The target is the Surface-adhesin protein E-like domain-containing protein from Curvibacter.

Target sequence: MHLKKICLATVLVAASTGALAEWFKVSEGEADGGYRIYLDPKSVRKTASKAKVWTMTDYTEYQSTPGGVQYKSILAQHEYDCKEGIWRTVLLTAYRQGMLDGRVVHTEKEPSSWAPVIPDTSADVKFKLVCKYL

Starting nanobody, numbered sequentially along the chain: QVQLVESGGGLVQPGGSLRLSCAASGSISSFFLMGWYRQAPGEQRESVASMRINGRTDYADSVKGRFTISRDNAKNTVALQMNSLKPEDTAVYYCHAVGLRGGRFVDYWGQGTQVTVSS

Every structure and effect on binding described here is computed, not measured.

## Candidate 1: positions 52 and 103

The nanobody edits R52->G and G103->L are predicted to boost binding greatly. In CDR2, R52 gives up a hydrogen bond to the backbone of target Y133 and its packing against L134, but binder L33 and N54 now reach those residues, perhaps because the bulky arginine is gone. In CDR3, leucine covers target T121 and V125, where glycine only grazed V125. Either edit could drive the gain, and both go into the new parent.

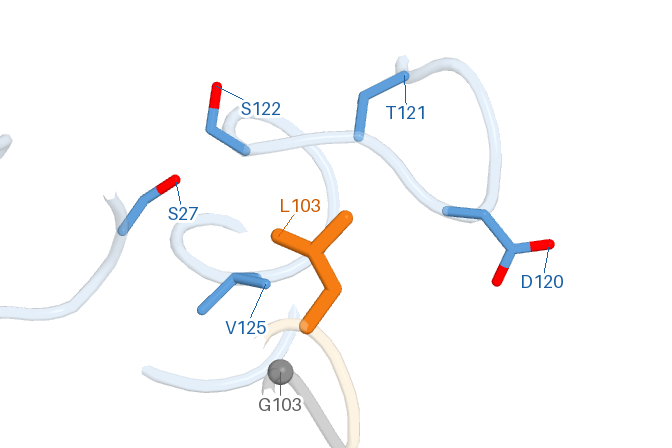
G103->L beside target T121 and V125, with the old residue in gray, the new in orange and the target's residues in blue. These views use one predicted model apiece and draw its polar contacts as dashes; the text follows the consensus of the predictions, so the two can differ.

## Candidate 2: positions 54 and 105

With N54->I and F105->Q, predicted affinity decreases sharply, and the parent stays. No reliable complex emerges, so we can only reason from the old contacts. N54 lay against target P41, K42 and L134, and F105 against V125, K128, L129 and Y133. Glutamine is probably a poor substitute for a ring on that largely hydrophobic helical surface.

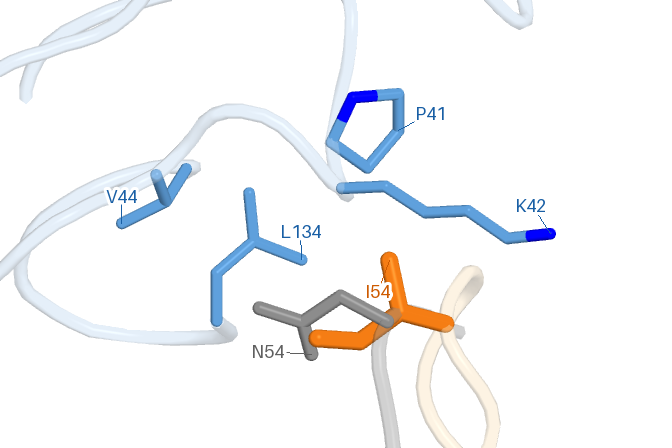
N54->I with target P41, K42, V44 and L134.

## Candidate 3: positions 56 and 103

R56->P with L103->Y is far less likely to bind, by the model, and is dropped. Its placement is uncertain. R56 hydrogen-bonded to the backbone of target L134, and proline has no donor to offer; tyrosine may also fit poorly where leucine met target T121 and V125.

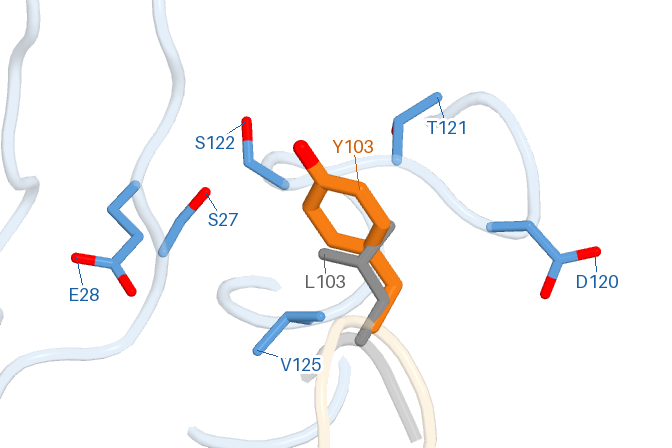
L103->Y near target E28, T121 and V125.

## Candidate 4: positions 103 and 104

L103->N and R104->K together are expected to help. Position 103 trades its packing on target T121 and V125 for a hydrogen bond to the backbone of E28. Lysine forms a salt bridge with target D120, where arginine had no stable partner, and binder F32 picks up target V26. The new contacts apparently outweigh the lost ones, and this becomes the parent.

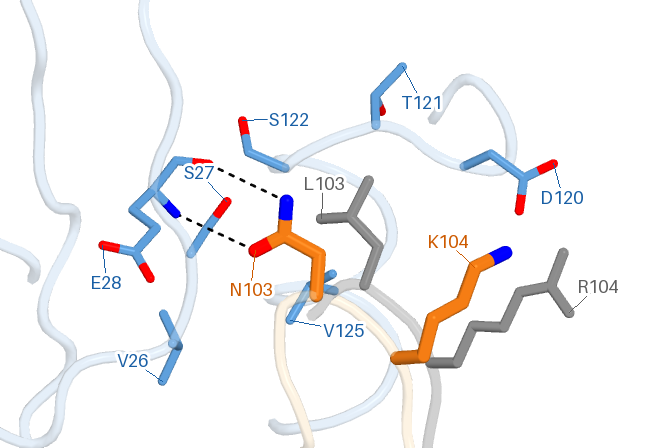
L103->N and R104->K with target E28, D120, T121 and V125.

## Candidate 5: positions 32 and 104

Combining F32->Y with K104->F is predicted to diminish binding severely, so neither is kept. The model settles on no dependable pose. Phenylalanine cannot keep the salt bridge to target D120, and tyrosine brings a hydroxyl to the greasy patch of target F24, V26 and L129. Either could be costly.

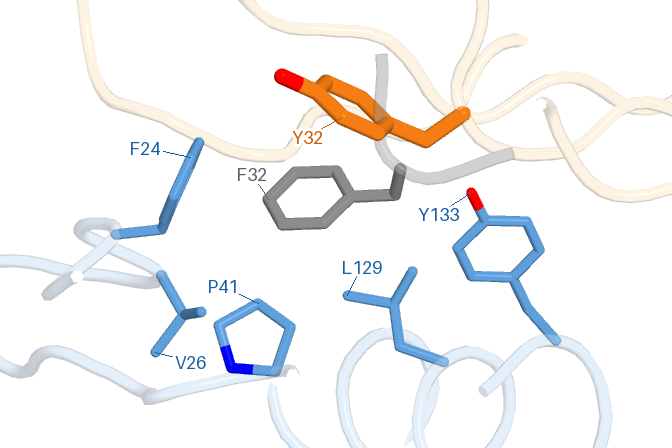
F32->Y beside target F24, V26 and L129.

## Candidate 6: positions 30 and 54

S30->V and N54->Y are expected to hurt badly, and the parent stands. Valine is a modest change beside target F24, whereas tyrosine may be too large for the space among target P41, K42 and L134. Without a trustworthy pose, that remains a guess.

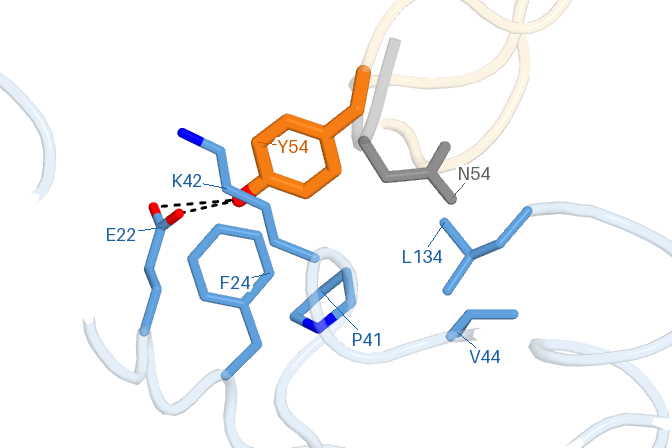
N54->Y with target F24, P41, K42 and L134.

## Candidate 7: positions 56 and 104

After R56->T and K104->N, predicted affinity decreases, and both are discarded. Threonine keeps the hydrogen bond and packing with target L134 while removing a positive charge near target K46, which looks harmless. N104, however, loses the salt bridge to target D120. That is the likelier cost, and a new hydrogen bond from binder N103 to target S27 does not make up the difference.

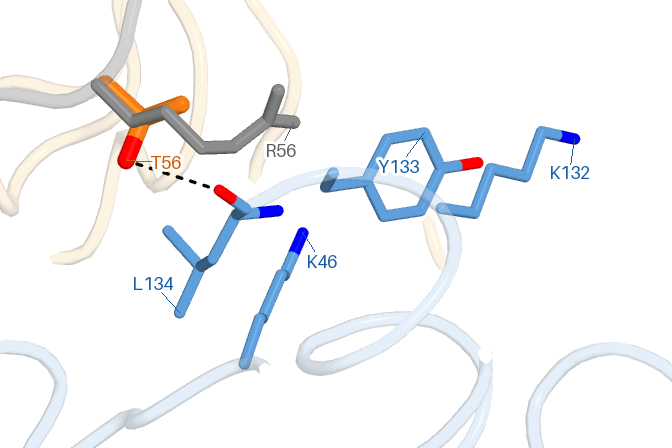
R56->T near target K46 and L134.

## Candidate 8: positions 30 and 54

S30->L paired with N54->Y is much less likely to bind, by the model, and is set aside. Again there is no credible complex to inspect. Tyrosine at 54 has now fared poorly with two different partners, which casts suspicion on it, though both pairs also alter the contact with target F24.

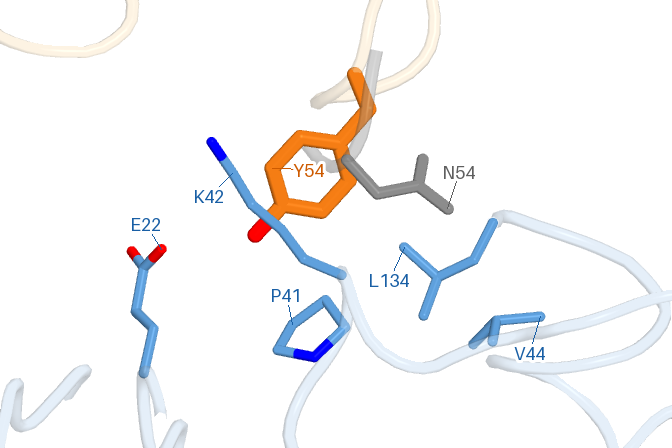
N54->Y among target P41, K42, V44 and L134.

## Candidate 9: positions 30 and 103

S30->I and N103->Y leave predicted affinity about unchanged, so the parent is retained. Isoleucine rests on target F24 as serine did. Tyrosine lies along target V26, S27 and E28 and hydrogen-bonds to E28, while binder F32 loses target V26, so gains and losses may cancel. A larger hydrophobe seems tolerable at 30, which strengthens the case against N54->Y.

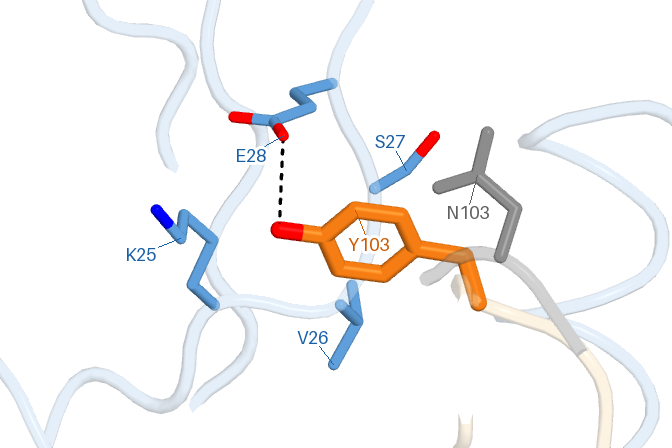
N103->Y alongside target K25, V26, S27 and E28.

## Candidate 10: positions 98 and 103

V98->Y with N103->D is predicted to diminish binding strongly and goes no further. The binding mode is unresolved. Tyrosine may crowd target Y133, which the small valine touched, and aspartate would put a negative charge near target E28 and D120 while removing asparagine's side-chain donor.

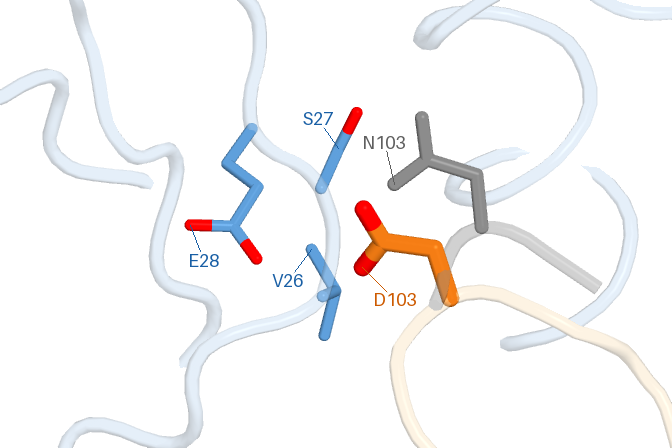
N103->D laid onto the parent's pose, with target V26, S27 and E28.

## Candidate 11: positions 56 and 103

R56->I and N103->D bring a large decrease in predicted affinity, leaving the parent in place. Isoleucine loses the hydrogen bond to the backbone of target L134 and hardly reaches that residue. Aspartate loses the bond to target E28 and only brushes V26 and V125. Binder F32 also shifts from target V26 to P41. Loosening both CDR2 and CDR3 plausibly explains the drop.

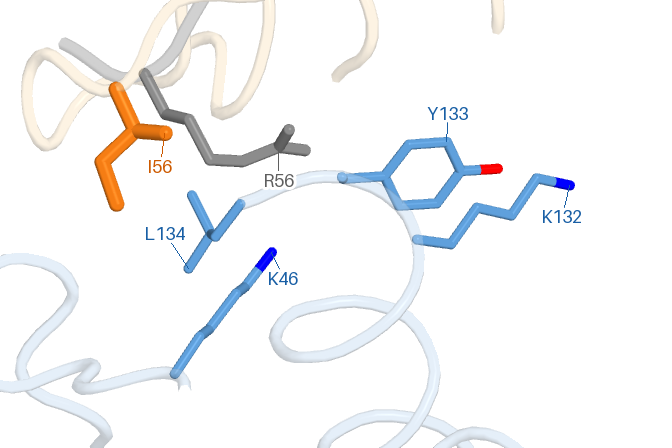
R56->I beside target K46, Y133 and L134.

## Candidate 12: positions 32 and 103

F32->L plus N103->L is expected to hurt considerably and is not adopted. L32 holds target F24 and L129 but misses V26, and binder S30 comes off target F24. L103 returns to target T121 and V125 at the expense of the E28 hydrogen bond. Since leucine served at 103 in an earlier parent, the missing ring at 32 may account for much of the loss.

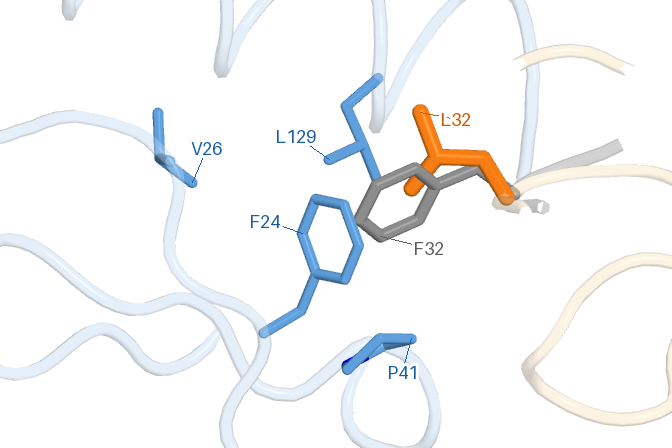
F32->L with target F24, V26, P41 and L129.

## Candidate 13: positions 32 and 105

A nanobody carrying F32->E and F105->D is far less likely to bind, by the model, and the parent continues. It cannot be placed with any confidence. The two rings covered a surface including target F24, V26, V125 and L129, and burying carboxylates there would presumably strip them of water with little in return.

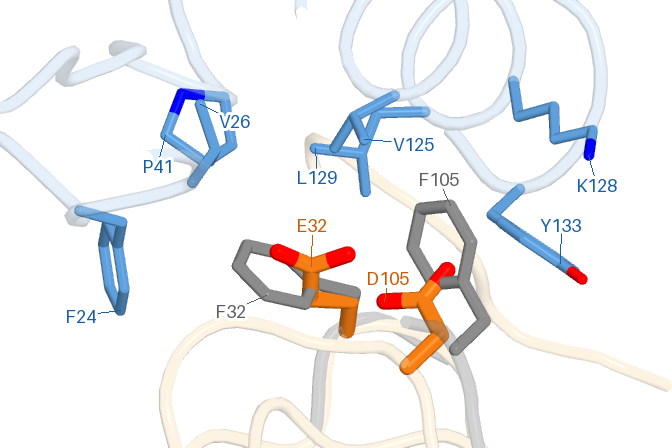
F32->E and F105->D laid onto the parent's pose, with target F24, V26, V125, L129 and Y133.

## Candidate 14: positions 56 and 103

R56->I with N103->R is predicted to diminish binding, so neither carries forward. Isoleucine again loses the hydrogen bond to target L134. Arginine leaves target E28 to lie across T121 and V125 and bond to S122, while binder F32 loses target V26. The penalty is smaller than in candidate 11, which differs only at 103, so arginine suits this site better than aspartate, possibly because of the nearby acidic residues.

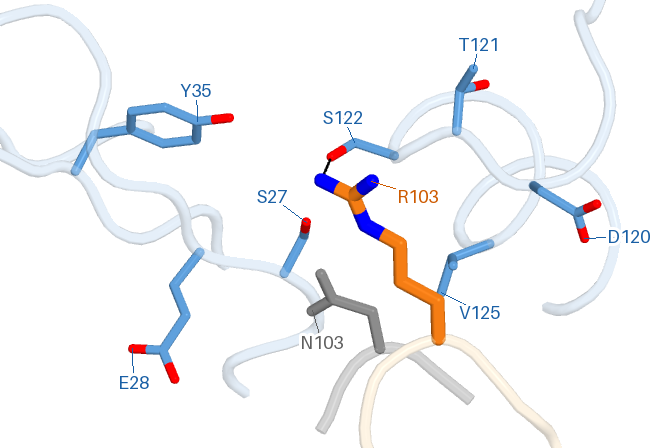
N103->R near target E28, T121, S122 and V125.

## Candidate 15: positions 30 and 32

With S30->V and F32->W, predicted affinity increases. The partners are the same: valine touches target F24, and tryptophan spans F24, V26 and L129. The larger nonpolar surfaces probably cover this patch more fully, though their contributions cannot be separated. Meanwhile binder N103 moves its hydrogen bond from the backbone of target E28 to that of D120 and gains contact with V125. This is the new parent.

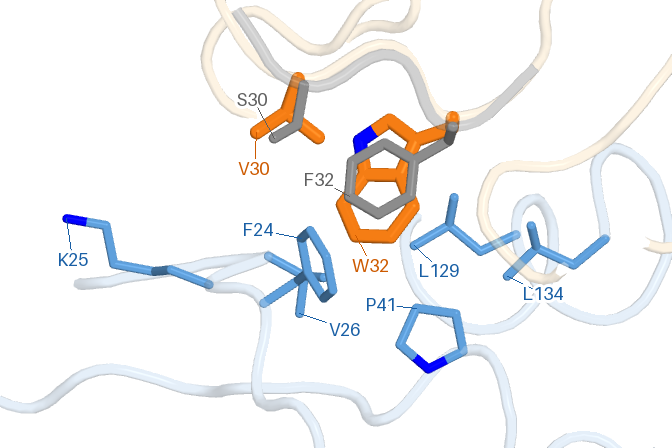
S30->V and F32->W with target F24, V26 and L129.

## Candidate 16: positions 33 and 52

L33->F and G52->V are expected to hurt a great deal, and both are rejected. Despite its size, phenylalanine only skims target Y133, where leucine sat snugly, and valine adds no real contact. Binder N54 loses the hydrogen bond it makes in the parent to the backbone of target P41, and both N54 and R56 stop packing against target L134. The added bulk seems to push CDR2 out of position.

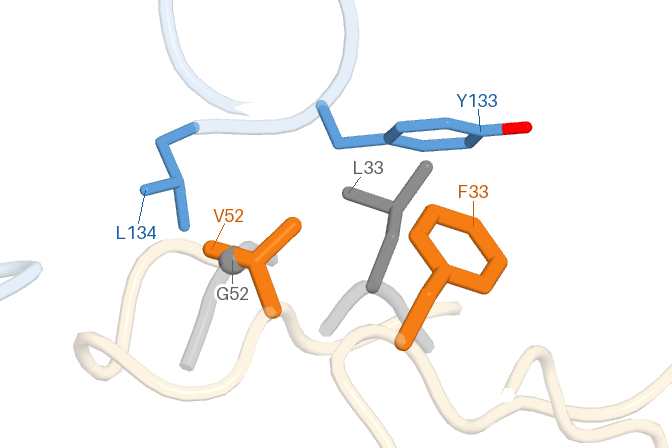
L33->F and G52->V beside target Y133 and L134.

## Candidate 17: positions 33 and 54

L33->W and N54->R make the nanobody less likely to bind, by the model, so the parent holds. Both keep their packing partners, but arginine lacks the hydrogen bond to target P41. Binder I53 leaves target F24 and P41, and binder R56 switches its bond from the backbone of target L134 to that of C131. Although binder W32 gains target P41 and L134, the disturbance to CDR2 appears to cost more.

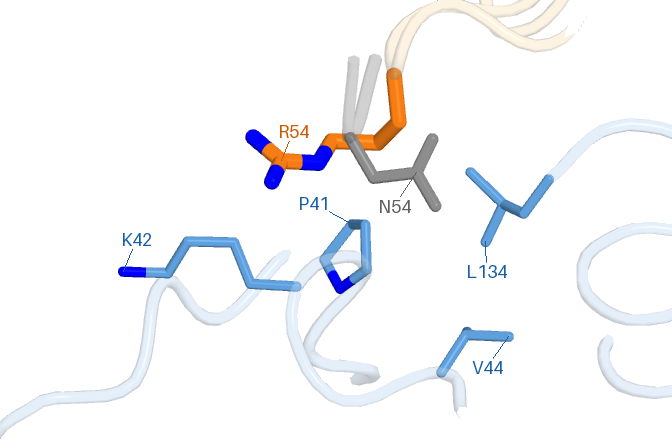
N54->R with target P41, K42, V44 and L134.

## Candidate 18: positions 54 and 105

For N54->D with F105->W, predicted affinity decreases steeply, and the parent is kept. No convincing pose is available to explain why. Aspartate's side chain cannot donate a hydrogen bond to the backbone of target P41, and tryptophan may overfill the site formed by target V125, K128, L129 and Y133.

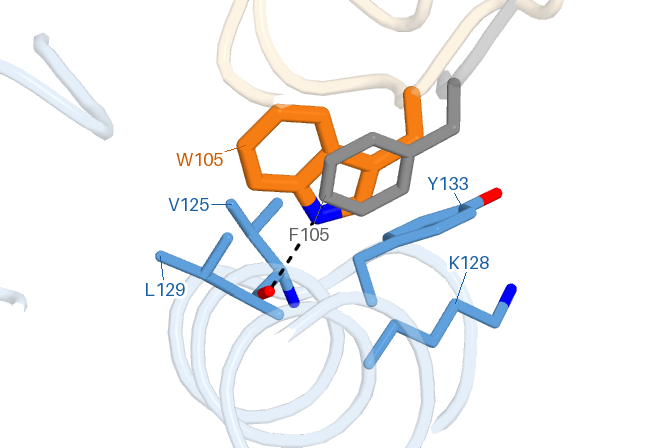
F105->W against target V125, K128, L129 and Y133.

## What this target wants

The best design is candidate 15, whose predicted affinity is far above that of the start and whose interface is modelled with confidence. It carries S30->V, F32->W, R52->G, G103->N and R104->K.

Final sequence: QVQLVESGGGLVQPGGSLRLSCAASGSISVFWLMGWYRQAPGEQRESVASMGINGRTDYADSVKGRFTISRDNAKNTVALQMNSLKPEDTAVYYCHAVGLRGNKFVDYWGQGTQVTVSS

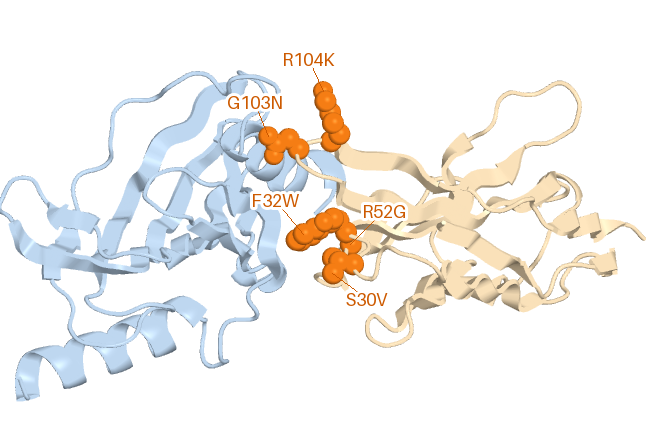
The final complex, with the target in pale blue, the binder in pale orange and the side chains that differ from the start as orange spheres.

The predictions favor hydrophobic cover over the target's strand residues F24 and V26 and helical residues V125, L129 and Y133. The binder supplies it with tryptophan at 32 and phenylalanine at 105, surrounded by aliphatic V30, L33, I53, V98 and L100, with glycine at 52 apparently leaving room for a close approach.

Around that core, they favor polar side chains with specific partners: lysine at 104 for the salt bridge to target D120, and hydrogen-bonding residues at 54, 56 and 103 for the target backbone at P41, L134 and D120. Asparagine serves at 54 and 103, although 103 accommodates several arrangements, and arginine serves at 56 despite the nearby target K46.

They disfavor acidic residues at binder positions 32, 103 and 105, extra bulk at 33, 52 and 98, isoleucine or proline at 56, loss of the charge at 104, and every replacement tried for N54 or F105. Tyrosine and leucine at 32 also appear only in poor candidates. Because the edits all came in pairs, these single-position preferences remain inferences.